A binder for this site on the Clp R domain-containing protein has to solve a mixed chemical problem. Aromatic and aliphatic side chains lie among polar groups, arginines and glycine-rich loops, so covering the nonpolar surface also means displacing water from groups that need hydrogen bonds.

Target sequence: MMVAGAPLPRGDMSTAQLARALGTLDESAKAAVTAAHYEAYRYGSGFLGSVHLLLGLLADTGEPMTSSLTRNGAAPEIIRSHFEQVYGAQSHDPPHVMHLPYNLHAKAILINAANCSCGCGTSHTGTDDLWRALADAVGSVATRVLAELGQLGHVHRGLPERAKGCRPSQR

The starting design is a helical minibinder of 67 residues: METVKEILKKFKKKLKKAKSKEDVSFYKEVYEHKGHRAGMDPEEAEKLSKLFDDGMEKIEKEEAAAQ

The two are predicted to dock like this:
Amino acid sequence: MMVAGAPLPRGDMSTAQLARALGTLDESAKAAVTAAHYEAYRYGSGFLGSVHLLLGLLADTGEPMTSSLTRNGAAPEIIRSHFEQVYGAQSHDPPHVMHLPYNLHAKAILINAANCSCGCGTSHTGTDDLWRALADAVGSVATRVLAELGQLGHVHRGLPERAKGCRPSQR
Amino acid sequence: METVKEILKKFKKKLKKAKSKEDVSFYKEVYEHKGHRAGMDPEEAEKLSKLFDDGMEKIEKEEAAAQ
Repeated sequence: MMVAGAPLPRGDMSTAQLARALGTLDESAKAAVTAAHYEAYRYGSGFLGSVHLLLGLLADTGEPMTSSLTRNGAAPEIIRSHFEQVYGAQSHDPPHVMHLPYNLHAKAILINAANCSCGCGTSHTGTDDLWRALADAVGSVATRVLAELGQLGHVHRGLPERAKGCRPSQR
Repeated sequence: METVKEILKKFKKKLKKAKSKEDVSFYKEVYEHKGHRAGMDPEEAEKLSKLFDDGMEKIEKEEAAAQ
């Protein structure tokens, strides 16, 4: 059964929803998304996807979830090595270029993180919201990497309980 | 070393074996990485997207028929 994962966004509504989602990021979440863009360039992907968001969140080693994963045996370098070895990713010196387009999963993660933040009565999307939306992104490379390393359950347990209004939209 | 044509062909094969929407979504993202690494252009990206839509539609039809 498909876990009630984040709904995939549609066309022009996706664009407006993404713009709003990017506008609600707090400073830590903005830094994570900025790091995700560097990761996308590093791997020559031509798009920003779910695994780049994962690696971007992991860039801040002082972030509570990153610290927690490290203590649980999945330090950022282990997660990166898994992505490289299992998915054939090759890092390069990144070119200095503009923002990359977000793929379907990355858009869904960002939009659902913002929807959850709004439903919880907060005006800004934090890294906890990004981690929750990422962990709920069933069918993304990011959730599969975490699951393959035995860490997906750990990530879910390390997040605050979802408030009632924070469920991914079902249509 | 794989060409985009070979990548799309392999994606189509994976979709034939997919058993869930999660598998279809996962293969889409995996093959986006592979396709772009091989130099996929916008027309080829649209083909990948259409294969994804068809794969999702197939799973939805199979789920409906099982009721």

All structures and binding effects described here are computed predictions, with no laboratory measurement behind them. Each design is compared with its parent, the best design up to that point.

Does E29P+H33D disrupt the binder's association with the target? In the binder's second helix, Glu29 hydrogen-bonds to target Ser50, Asn103 and the Val141 backbone, while His33 rests on target Phe47.

Prediction: Yes, association is severely disrupted, and the starting design remains the parent. No reliable bound arrangement emerges. Proline probably distorts the helix and cannot replace glutamate's hydrogen bonds, though aspartate beside an aromatic ring may share the blame.

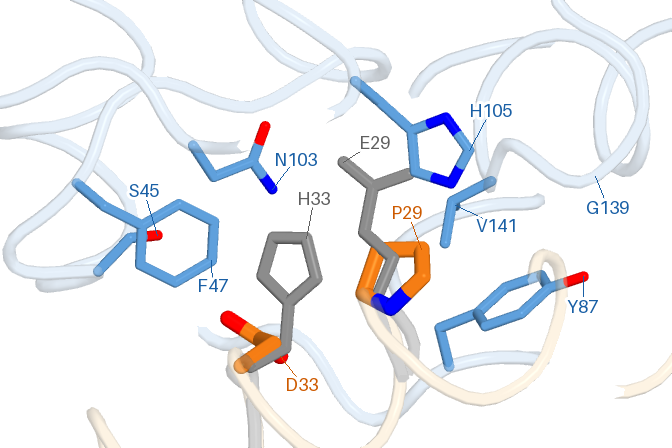
E29P+H33D overlaid on the parent's pose near target Phe47, Asn103 and Val141, with old side chains gray, new ones orange and target residues blue. These views use one predicted model apiece and draw its polar contacts as dashes; only those that persist from model to model count as bonds in the text.

Good or bad for binding: H33L? This replaces only the histidine lying against target Phe47.

Prediction: Good, and this design becomes the parent. Leu33 keeps the Phe47 contact and reaches target Phe83. A fully nonpolar side chain probably suits these rings better than a polar imidazole.

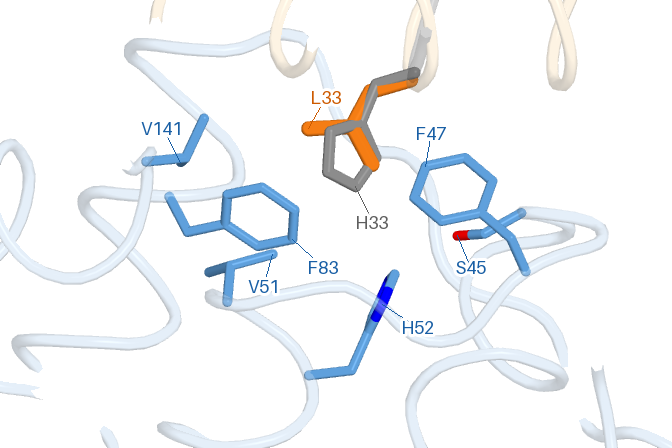
H33L among target Phe47, Val51, Phe83 and Val141.

What is the call on H36S: keep, cut, or indifferent? Binder His36, a turn further along, contacts target Ser45 and Phe47 and hydrogen-bonds to the Ser45 backbone.

Prediction: Keep; binding improves, and H36S is carried forward. Ser36 bonds instead to the backbone of target Gly46 and still touches Phe47. Binder Met56 gains target Arg10, while Leu33 loses Phe83. A small side chain may let the helix settle more comfortably against this loop.

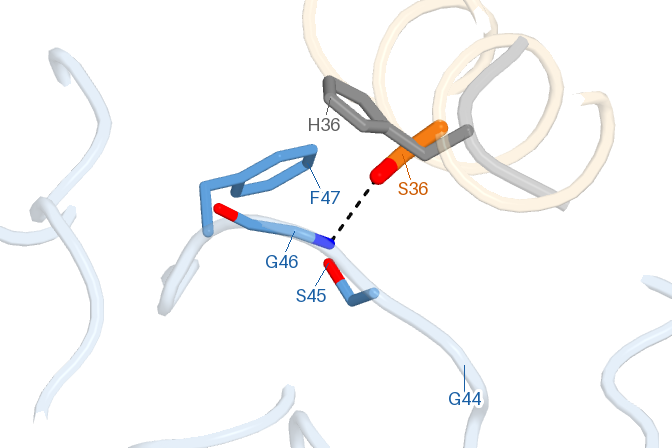
H36S beside the target loop from Gly44 to Phe47.

Does E32W damage binding to the target? Binder Glu32 lies against target Phe47 and hydrogen-bonds to Asn103.

Prediction: It does; binding suffers badly, and the parent stays. The binder can no longer be placed with confidence. Lost hydrogen bonding and the bulk of the indole are both plausible causes.

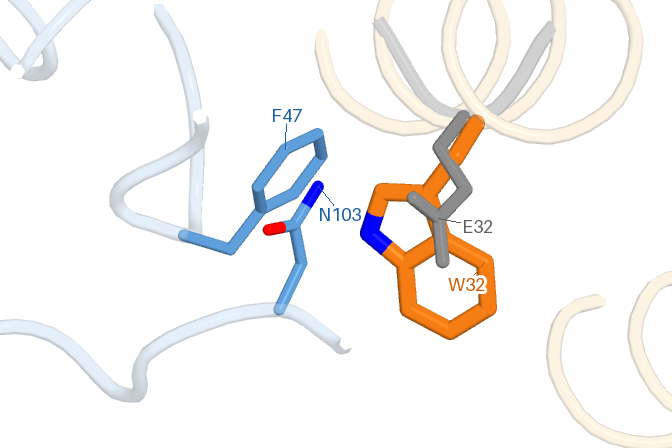
E32W overlaid on the parent's pose beside target Phe47 and Asn103.

Would S36D likely compromise the binder's hold on the target? Ser36 touches target Phe47 and bonds to the Gly46 backbone.

Prediction: Yes, likely by a wide margin, so serine stays. Asp36 keeps both contacts and adds a hydrogen bond to target Ser45, but the salt bridge from binder Asp23 to target Arg144 disappears, as does the Met56 contact with Arg10. Stripping water from a carboxylate may cost more than the added bond repays.

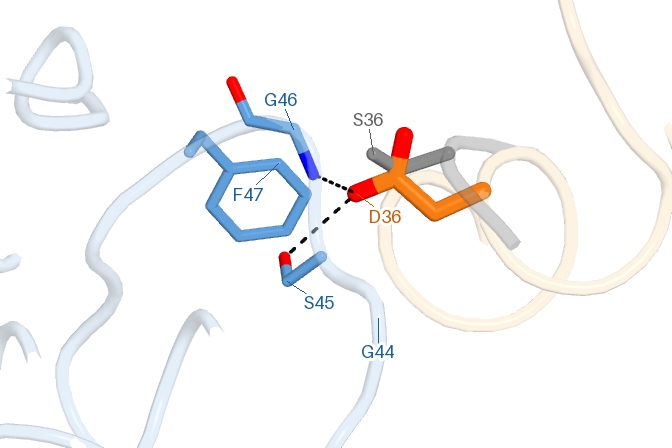
S36D beside target Ser45, Gly46 and Phe47.

Does F26R disrupt association with the target? Binder Phe26, early in the second helix, nestles among target Tyr87, Gly139, Val141 and Arg144, its backbone bonded to that of Gly139.

Prediction: Yes, association is greatly weakened, and the design is dropped. Arg26 retains the backbone bond but loses Tyr87 and Val141, and the Asp23 salt bridge breaks. Poorer packing and repulsion from nearby Arg144 probably act together.

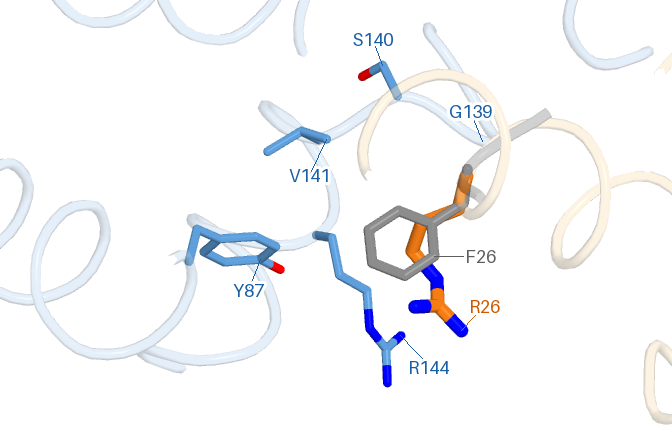
F26R among target Tyr87, Gly139, Val141 and Arg144.

Good or bad for binding: L33R+E57W? Binder Leu33 sits on target Phe47, while Glu57, in the third helix, only grazes target Arg10.

Prediction: Very bad, and neither is kept. No dependable pose is found. Placing a charge at leucine's nonpolar site is a likely cause, but the effect of tryptophan cannot be separated from it.

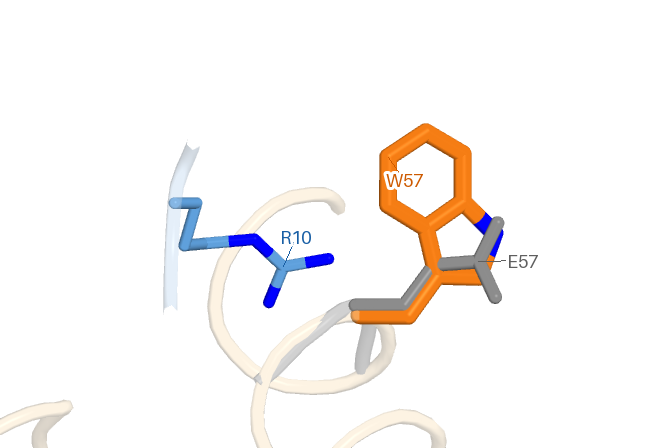
E57W overlaid on the parent's pose near target Arg10.

Keep, cut, or indifferent: E22Y+S36Q? Binder Glu22 contacts target Val138, and Ser36 meets target Gly46 and Phe47.

Prediction: Cut; binding worsens. Tyr22 keeps Val138 and, along with binder Lys21, reaches target Leu8. Gln36 preserves serine's contacts. The Asp23 salt bridge is lost, which may contribute, but the local contacts do not explain the decline.

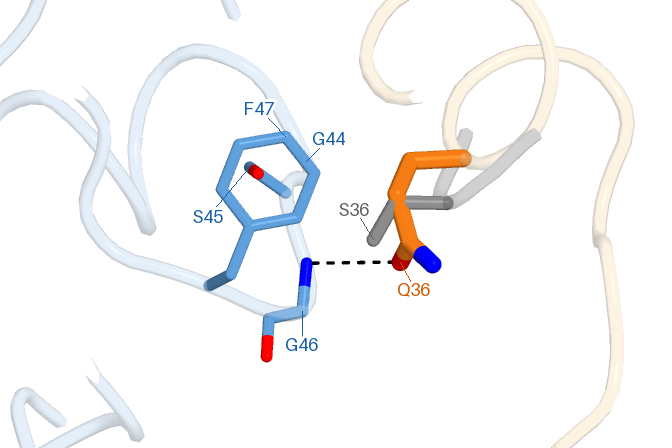
S36Q beside target Gly46 and Phe47.

Does F26M+S36E damage binding? Binder Phe26 fills the space by target Tyr87 and Val141, while Ser36 bonds to the target's Gly46 backbone.

Prediction: It does; binding suffers heavily, and the parent stands. The binder's placement becomes uncertain. Methionine lacks the ring's broad face and glutamate again brings an acid to the loop, so either could be responsible.

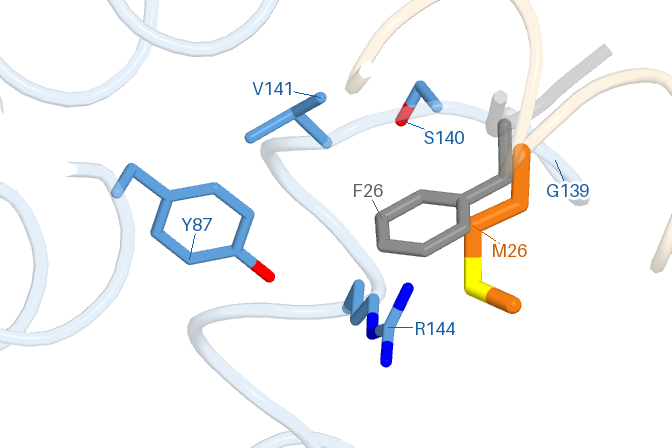
F26M near target Tyr87, Val141 and Arg144.

Would K34F+S36R likely compromise the binder's hold? Binder Lys34 has no consistent partner on the target, whereas Ser36 engages Gly46 and Phe47.

Prediction: Yes, probably severely, and both are discarded. Phe34 reaches target Phe83, Tyr87 and Ala89, but Arg36 merely brushes Gly46. Binder Leu33 loses Phe47, and binder Phe52 loses target Leu104. The new contacts seem to come at the expense of the established fit, though which substitution disturbs it is unresolved.

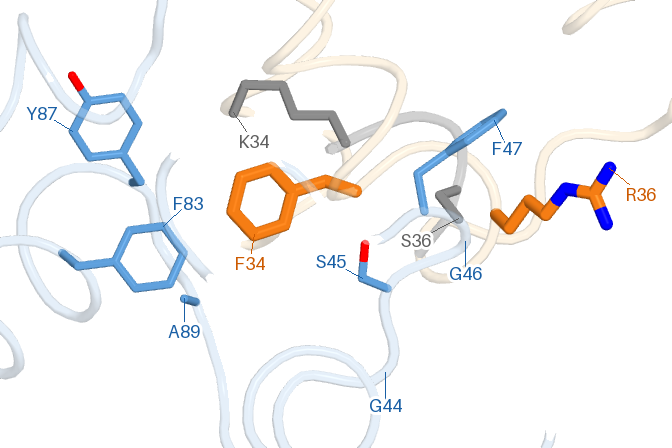
K34F+S36R with target Gly46, Phe47, Phe83, Tyr87 and Ala89.

Does M1S+E22S disrupt association? Met1, at the binder's terminus, makes no lasting target contact, and Glu22 leans on target Val138.

Prediction: No, association is promoted, and this design becomes the parent. Ser1 likewise has no stable partner, and Ser22 only skims target Val138, Gly139 and Arg144. Binder Lys28 now packs against target His105, and Glu29 against target Ser50. A shorter residue 22 may let the helix seat better, although neither substitution is tested alone.

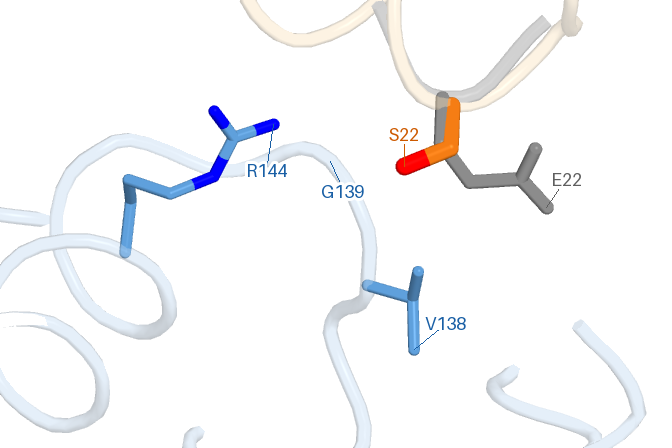
E22S near target Val138, Gly139 and Arg144.

Good or bad for binding: S22D? Binder Ser22 makes only glancing contact with target Val138, Gly139 and Arg144.

Prediction: Neither good nor bad, so serine stays. Asp22 restores packing against Val138, which suggests that this contact matters little.

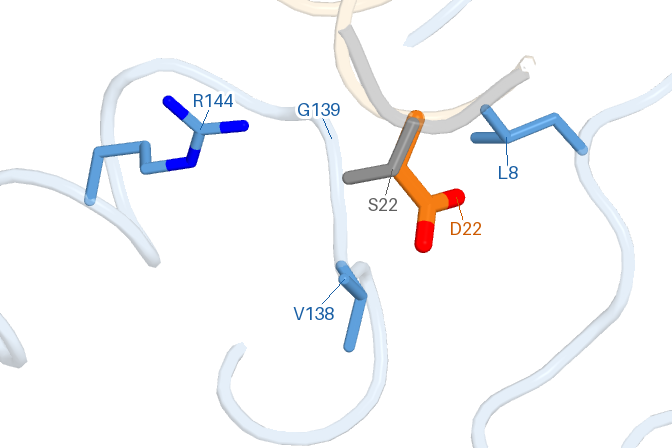
S22D near target Leu8, Val138 and Arg144.

What is the call on E32S: keep, cut, or indifferent? Binder Glu32 spans target Phe47 and Asn103.

Prediction: Cut; binding worsens sharply. Ser32 touches Phe47 but loses the hydrogen bond to Asn103. The binder shifts, breaking the backbone bonds from its Ser25 to target His105 and from Phe26 to Gly139. Glutamate's reach to Asn103 probably helps hold the helix in register.

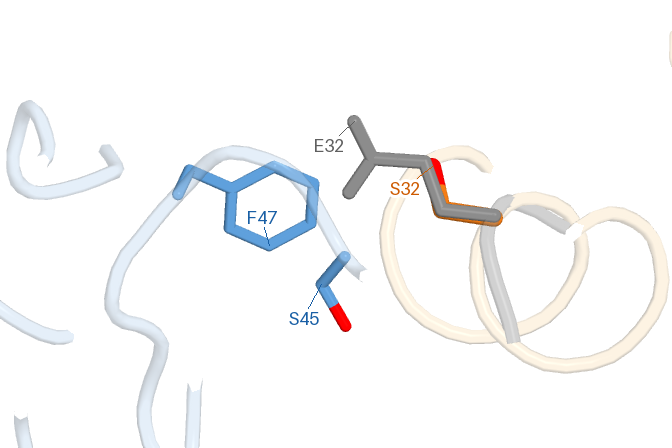
E32S near target Ser45 and Phe47, with the parent overlaid on the new pose.

Does E32M+L33H damage binding? Binder Glu32 contacts target Phe47 and Asn103, and in this parent Leu33 lies against target Phe47, Val51 and Val141.

Prediction: It does; binding suffers greatly, and the parent is retained. Met32 touches target Ser45 and Phe47 without bonding to Asn103. His33 moves among target Tyr43, Ser45, Phe83 and Ala89 and hydrogen-bonds to His52. The pose shifts and sheds the same backbone bonds as with E32S, hinting that loss of glutamate is part of the cause.

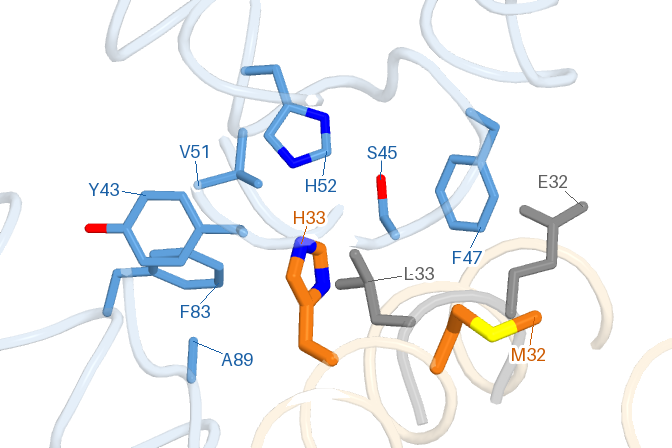
E32M+L33H among target Tyr43, Ser45, Phe47, His52 and Phe83.

Would V30N+E32M likely compromise the binder's hold? Binder Val30 rests on target Tyr87, while Glu32 touches Phe47 and bonds to Asn103.

Prediction: Yes, the hold probably loosens, and neither is adopted. Asn30 and Met32 still touch their aromatic partners, but the Asn103 bond goes, along with the Ser25 backbone bond and Lys28 packing at target His105. This fits a need for a polar tip at position 32, though Asn30 may also contribute.

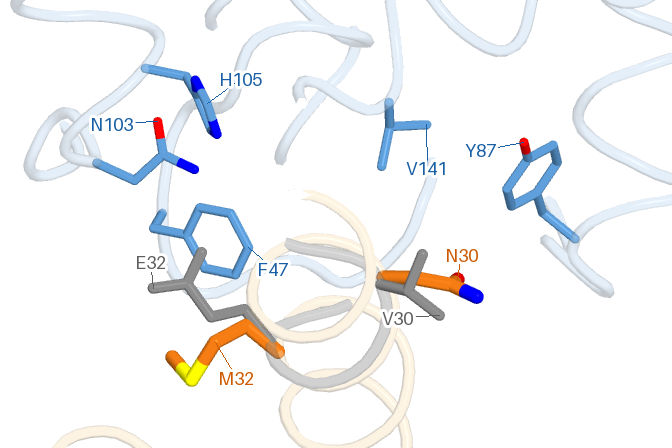
V30N+E32M near target Phe47, Tyr87 and Asn103.

Does K28E disrupt association? Binder Lys28 lies alongside target His105.

Prediction: No, association is essentially unaffected, and the parent is unchanged. Glu28 hydrogen-bonds to His105, while Ser25 loses its backbone bond there and Glu29 stops packing against Ser50. The gain and losses may roughly cancel.

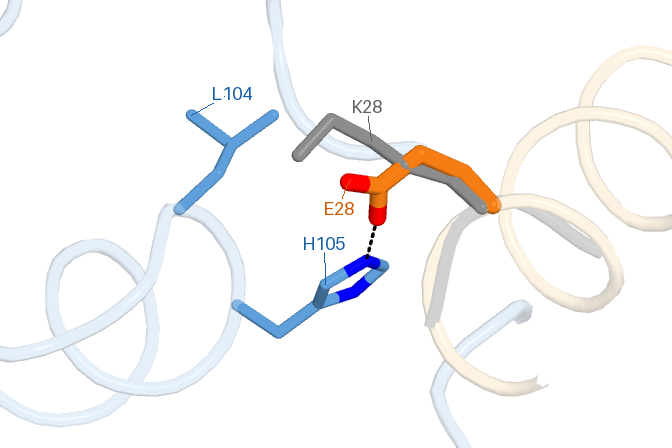
K28E beside target Leu104 and His105.

The best design overall carries M1S+E22S+H33L+H36S and is predicted to bind far better than the start, with a confidently modelled interface: SETVKEILKKFKKKLKKAKSKSDVSFYKEVYELKGSRAGMDPEEAEKLSKLFDDGMEKIEKEEAAAQ

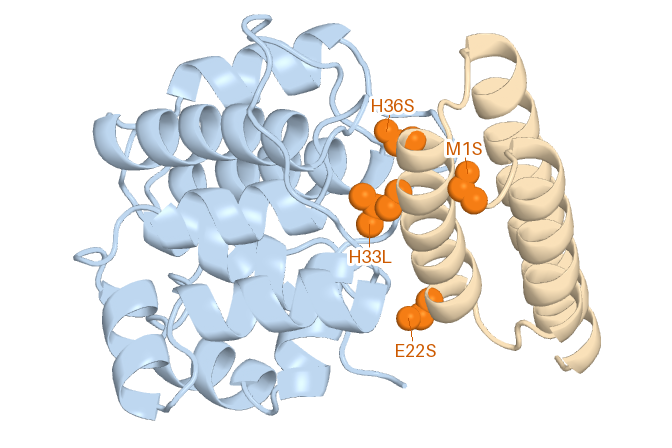
The final complex, with the target pale blue, the binder pale orange and side chains that differ from the start as orange spheres.

The predictions favor an interface carried by the binder's second helix. Its nonpolar part calls for an aromatic ring at position 26, against target Tyr87 and Val141, and leucine at 33, against Phe47, Val51 and Val141. Its polar part calls for glutamate at 32 to reach target Asn103, and probably glutamate at 29 for Ser50, Asn103 and the Val141 backbone. Small, neutral serine suits position 36 beside the target's Gly46 loop. In the third helix, Phe52 covers target Leu104, while Met56 and Glu60 meet Arg10.

Binder position 22 accepts serine or aspartate, and 28 lysine or glutamate. The predictions argue against positive charge at 26, aspartate at 36 and replacing Glu32. With less certainty, since these changes come in pairs, they also disfavor proline at 29, charge at 33 and long side chains at 36. Extra contacts are not expected to help when they displace the helix from its existing partners.